# Changing an antibody Fv against an SCP2 domain

The target is an SCP2 sterol-binding domain-containing protein from Peribacillus tepidiphilus.

Target sequence: MSELLKQFIKECNKRNHISLLLPEKGMYVKILIGESQYGFFISKEAITLELSEESHTIVQIECNLQTATAWLSGKMKLQELINQKTMKVKGSFRDVLRLESIVMLAKPY

The site is mostly helical. It combines hydrophobic residues such as Phe93, Val96, Leu97 and Met104 with polar and charged ones, including Lys77, Gln79, Arg94, Glu100 and Ser101.

Starting Fv: VH: DVQLQQSGAELVRPGASVKLSCKASGYTSTDYDVHWVKQTPVHGLEWIGAIYFEDGDTAYSQKFKGKATKTADKSSSTAYMELRSLTSEDSAVYYCTITTFETFSPAYWGQGTLVTVSS VL: DIVMTQSPKSMSMSVGERVTLSCKASENIAYKISWYQQKPEQSPKLLIYGESTRATGVPDRFTGSGSATDFTLTLSSVQAEDLADYYCGQYLVDHRTFGAGTKLELK

H: and L: mark the binder's heavy and light chains, numbered sequentially along each; unprefixed residues belong to the target. Each step is compared with the parent, the best design so far. All structures and binding effects here are computed, not measured.

## Step 1: H:F101L

This change scores about level with the parent. In CDR-H3, leucine rests against Phe93 as H:Phe101 does, suggesting that the contact does not require an aromatic ring. The parent stays.

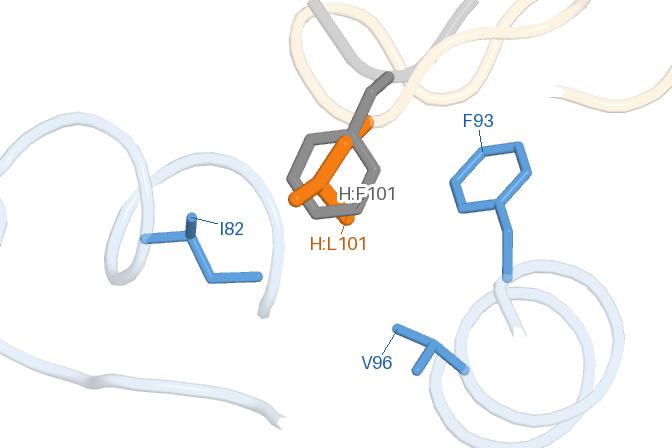
H:F101L near Ile82, Phe93 and Val96, with the old side chain gray, the new one orange and target residues blue. Throughout, dashed lines are the polar contacts of just the one model drawn; only those that persist from model to model count as bonds in the text.

## Step 2: H:F104S

The predicted effect is negative, and the change is dropped. H:Phe104 in CDR-H3 lies against Gln79, Phe93, Val96, Leu97 and Glu100. Serine hydrogen-bonds to Gln79 and still meets Leu97, but loses the rest. A small polar group probably leaves this largely hydrophobic surface uncovered.

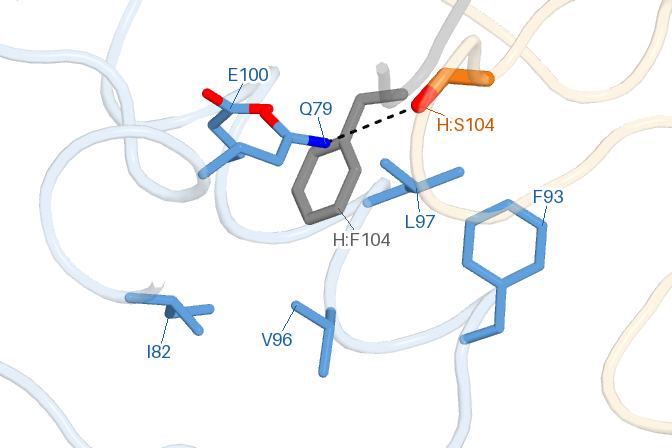
H:F104S among Gln79, Phe93, Val96, Leu97 and Glu100.

## Step 3: H:F104K

Predicted affinity is far lower, so phenylalanine stays. The model cannot place the lysine variant reliably, leaving no contacts to compare. Burying a charge where the ring meets Phe93, Val96 and Leu97 is plausibly costly.

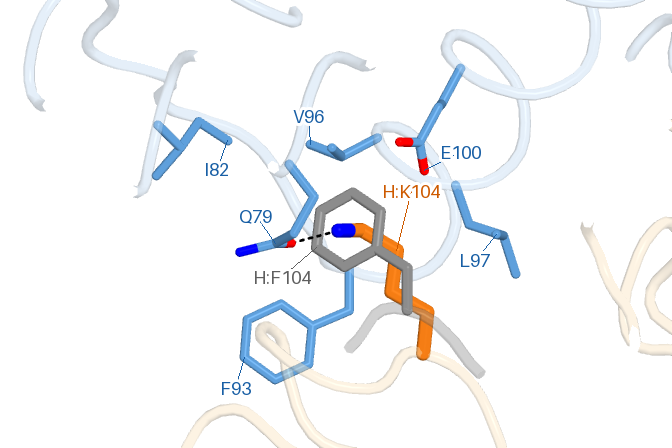
H:F104K among Gln79, Phe93, Val96, Leu97 and Glu100.

## Step 4: H:T103D

This variant is a poorer predicted binder and is set aside. H:Thr103 in CDR-H3 only grazes Gln79, and the aspartate variant has no dependable modelled arrangement. The contacts do not explain the loss.

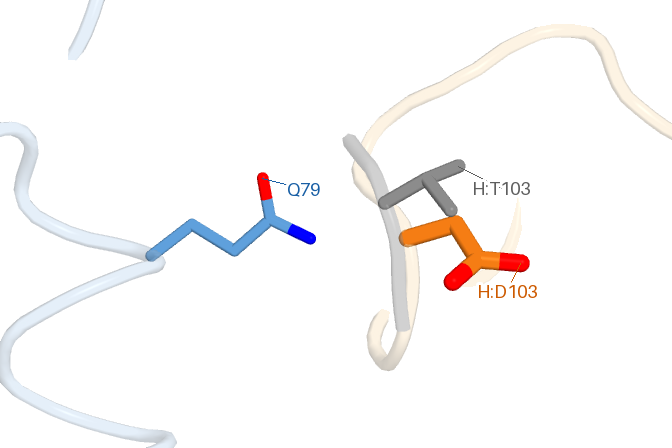
H:T103D beside Gln79.

## Step 5: H:Y32L and H:F101L

Predicted affinity is essentially unchanged, and neither change is kept. H:Tyr32 in CDR-H1 brushes Phe93, while its replacement makes no lasting target contact. H:Leu101 again preserves the contact with Phe93. Since H:F101L alone is also neutral, the tyrosine seems to contribute little.

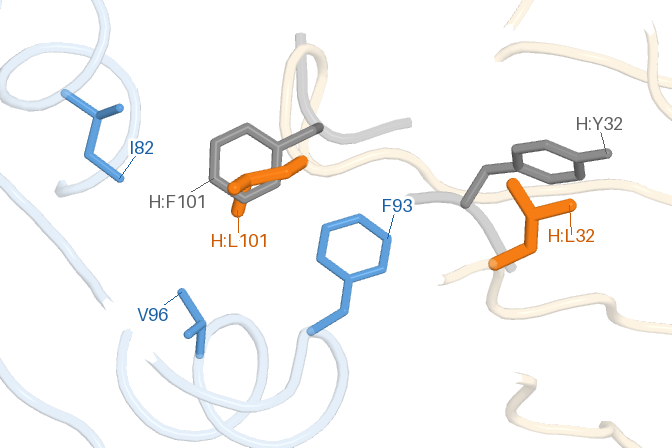
H:F101L and H:Y32L with Ile82, Phe93 and Val96.

## Step 6: H:D31H

The variant scores much like the parent, which stays. H:Asp31 in CDR-H1 is at the fringe of Phe93, and histidine has no consistent contact with the target. Elsewhere, the L:Lys32 salt bridge to Glu100 disappears without evident cost.

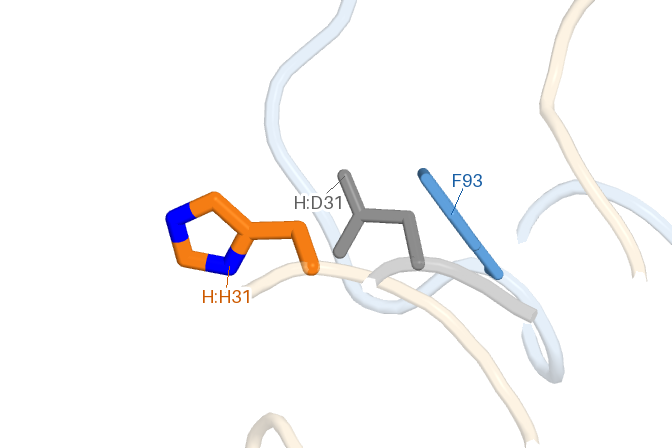
H:D31H near Phe93.

## Step 7: H:T100N

The design is predicted to bind more tightly and becomes the parent. Both threonine and asparagine at this CDR-H3 position make only glancing contact with Phe93. However, H:Thr99 now reaches Leu97, the backbone hydrogen bond of H:Glu102 moves from Gln79 to Asn83, and H:Asp33 leaves Phe93. The benefit may therefore come indirectly, from how the loop sits.

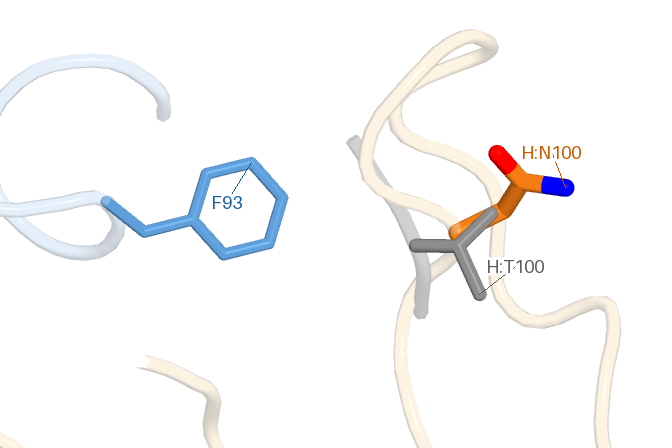
H:T100N near Phe93.

## Step 8: L:K32R and L:D94Y

Together these score far below the parent and are discarded. In CDR-L1, L:Lys32 forms a salt bridge with Glu100; arginine instead lies along Leu97, Glu100 and Met104 and hydrogen-bonds to Ser101. In CDR-L3, L:Asp94 pairs with Arg94; tyrosine touches and hydrogen-bonds to it, but offers no countercharge.

Losing these ion pairs may hurt, although H:Asp33 gains one with Arg94. Neither change can be blamed individually.

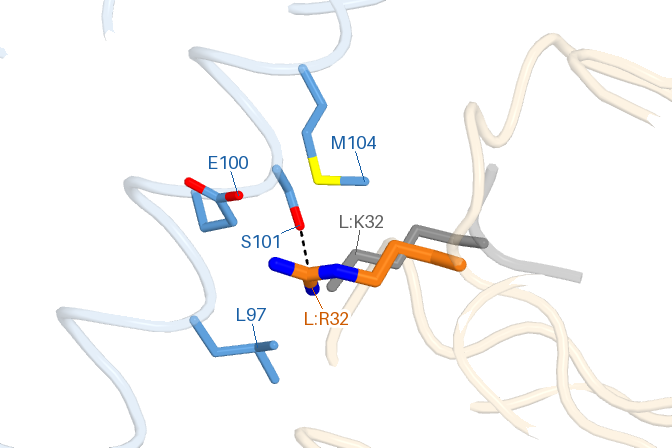
L:K32R with Leu97, Glu100, Ser101 and Met104.

## Step 9: H:T99P

The predicted effect is about neutral, so the parent stays. Proline at the base of CDR-H3 keeps threonine's contact with Phe93 but loses Leu97. Meanwhile H:Asp55 gains a salt bridge to Arg94 and H:Phe101 reaches Val96, so gains and losses may cancel.

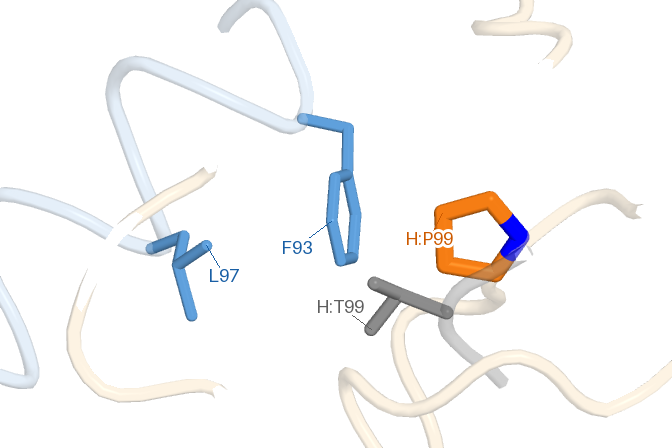
H:T99P beside Phe93 and Leu97.

## Step 10: H:T99P and L:K32L

This pair makes a better predicted binder, and both changes enter the parent. H:Pro99 only skims Phe93, whereas threonine meets Phe93 and Leu97. L:Leu32 gives up the Glu100 salt bridge and rests against Ser101, while L:Tyr31 settles against Glu100.

Proline alone is neutral, which points to leucine, at least with proline present. A partly buried lysine may lose more by shedding water than its salt bridge returns.

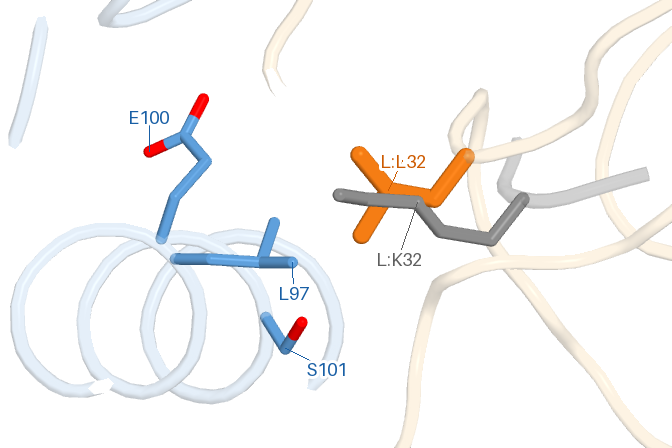
L:K32L with Leu97, Glu100 and Ser101.

## Step 11: L:G50D and L:Y91F

Predicted affinity is much lower, and both changes are dropped. L:Gly50 in CDR-L2 hydrogen-bonds to Lys77 through its backbone; aspartate forms a salt bridge there instead. In CDR-L3, L:Tyr91 lies against Leu97, which phenylalanine hardly reaches. L:Leu92 also loses its hold on Ser101, and L:Tyr31 its packing against Glu100.

Disturbed light-chain packing may outweigh the new ion pair, but the two changes cannot be separated.

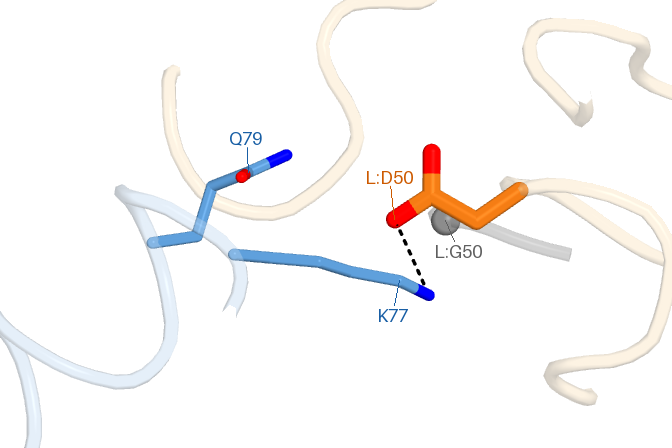
L:G50D near Lys77 and Gln79.

## Step 12: H:Y52F

The variant scores roughly the same as the parent and is not kept. Either ring at this CDR-H2 position leans on Arg94, so the tyrosine hydroxyl appears dispensable.

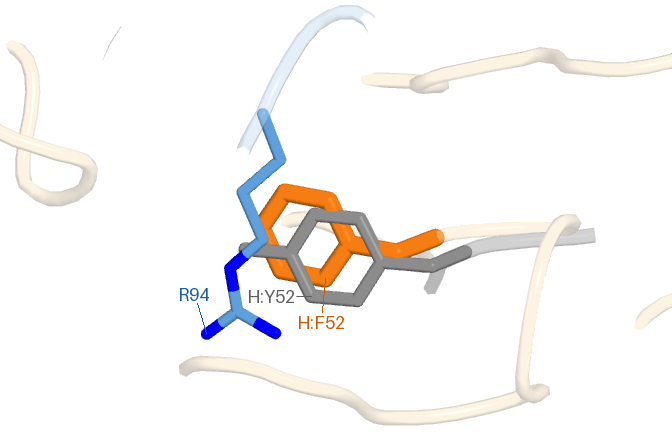
H:Y52F beside Arg94.

## Step 13: L:Y49I

The predicted effect is positive, and this design becomes the parent. The framework residue L:Tyr49 presses against Gln79, while the smaller isoleucine scarcely reaches it. H:Phe104 gains a backbone hydrogen bond to Gln79, and L:Leu32 now meets Leu97.

Removing bulk may let these neighbors settle. The gain comes despite a lost hydrogen bond from L:Gly50 to Lys77 and the approach of H:Glu54 to the like-charged Asp95.

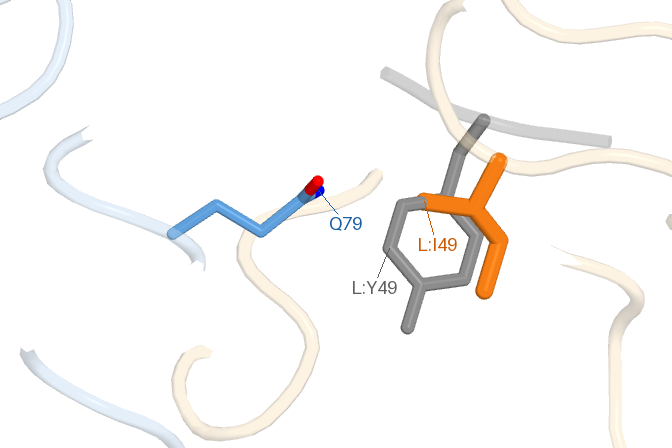
L:Y49I beside Gln79.

## Step 14: H:F101L

On this parent too, predicted affinity hardly moves, and phenylalanine stays. H:Phe101 now spans Ser92, Phe93 and Val96. Leucine loses Ser92 but retains the hydrophobic partners, which probably matter more.

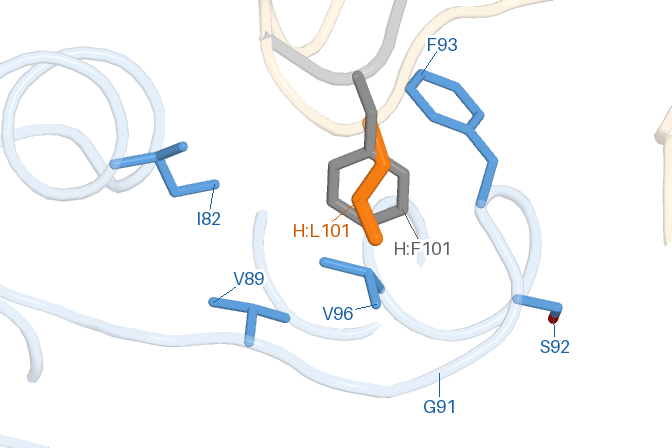
H:F101L with Ile82, Ser92, Phe93 and Val96.

## Step 15: H:F101Y

This is a comparable predicted binder, so the parent stands. Tyrosine keeps Ser92 and Phe93 but loses Val96. Contact with Phe93 is common to every side chain tried here and may be sufficient.

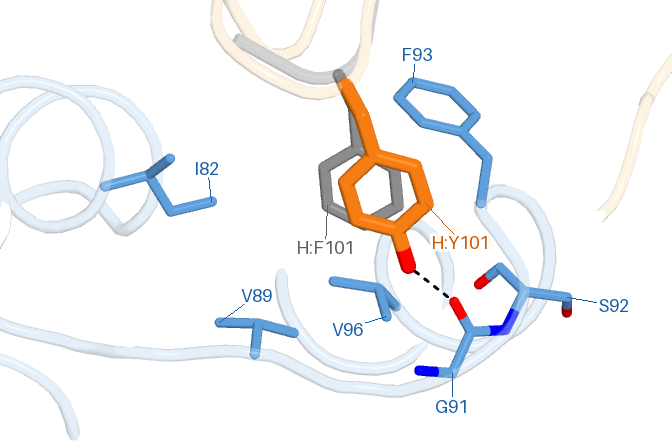
H:F101Y with Ile82, Ser92, Phe93 and Val96.

## Step 16: L:L32F

The variant is predicted to bind more weakly, and leucine stays. Phenylalanine adds Glu100 to leucine's contacts with Leu97 and Ser101, but the backbone hydrogen bonds from H:Phe104 to Gln79 and from L:Leu92 to Ser101 disappear. The larger ring probably crowds its neighbors out of position.

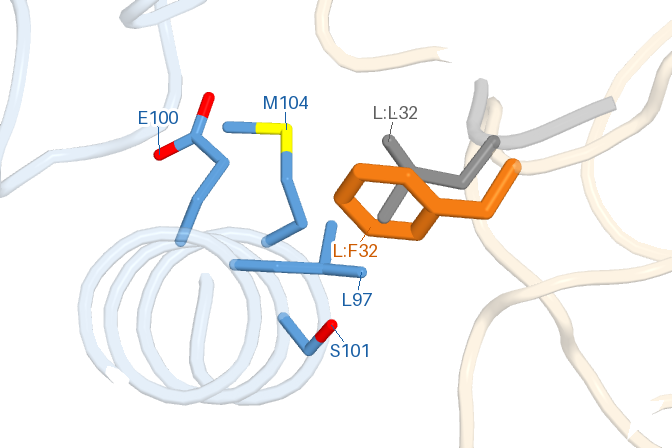
L:L32F with Leu97, Glu100, Ser101 and Met104.

## The resulting design

The best design comes from step 13 and carries H:T99P, H:T100N, L:K32L and L:Y49I. Its predicted affinity is far higher than that of the starting Fv, and its interface is modelled with confidence.

Final Fv: VH: DVQLQQSGAELVRPGASVKLSCKASGYTSTDYDVHWVKQTPVHGLEWIGAIYFEDGDTAYSQKFKGKATKTADKSSSTAYMELRSLTSEDSAVYYCTIPNFETFSPAYWGQGTLVTVSS VL: DIVMTQSPKSMSMSVGERVTLSCKASENIAYLISWYQQKPEQSPKLLIIGESTRATGVPDRFTGSGSATDFTLTLSSVQAEDLADYYCGQYLVDHRTFGAGTKLELK

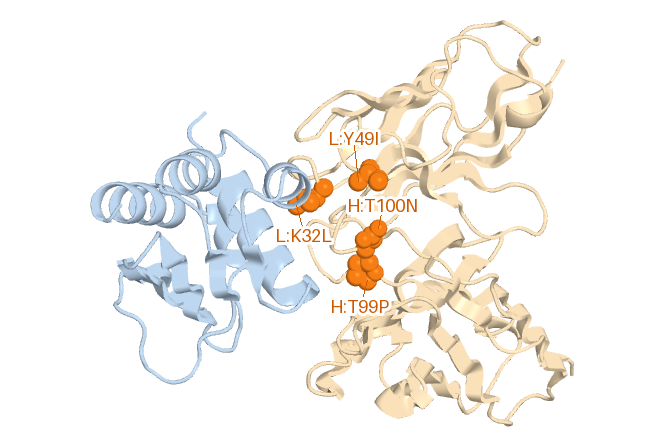
The whole final complex, with the target pale blue, the binder pale orange and side chains that differ from the start shown as orange spheres.

## What this target wants

The predictions favor a hydrophobic center built around H:Phe104, which covers Leu78, Gln79, Phe93, Val96, Leu97 and Glu100. Beside it, H:101 accepts phenylalanine, leucine or tyrosine against Phe93. At L:32, a medium-sized aliphatic side chain suits Leu97 and Ser101 best among those tried. Asparagine at H:100 and isoleucine at L:49 are favored, apparently for their effects on neighbors, while proline at H:99 is tolerated.

Around this center, the model places either tyrosine or phenylalanine at H:52 against Arg94, with H:Asp55 and H:Asp57 supplying countercharge. L:Glu51 pairs with Lys77, L:Tyr31 hydrogen-bonds to Glu100, and L:Leu92 holds Ser101 and Leu105, though these acidic and light-chain positions are untested.

The predictions argue against serine or lysine at H:104, aspartate at H:103, phenylalanine at L:32, and the combinations L:K32R with L:D94Y and L:G50D with L:Y91F. Overall, they favor close fit that preserves backbone hydrogen bonds to Gln79 and Ser101 over added bulk or charge.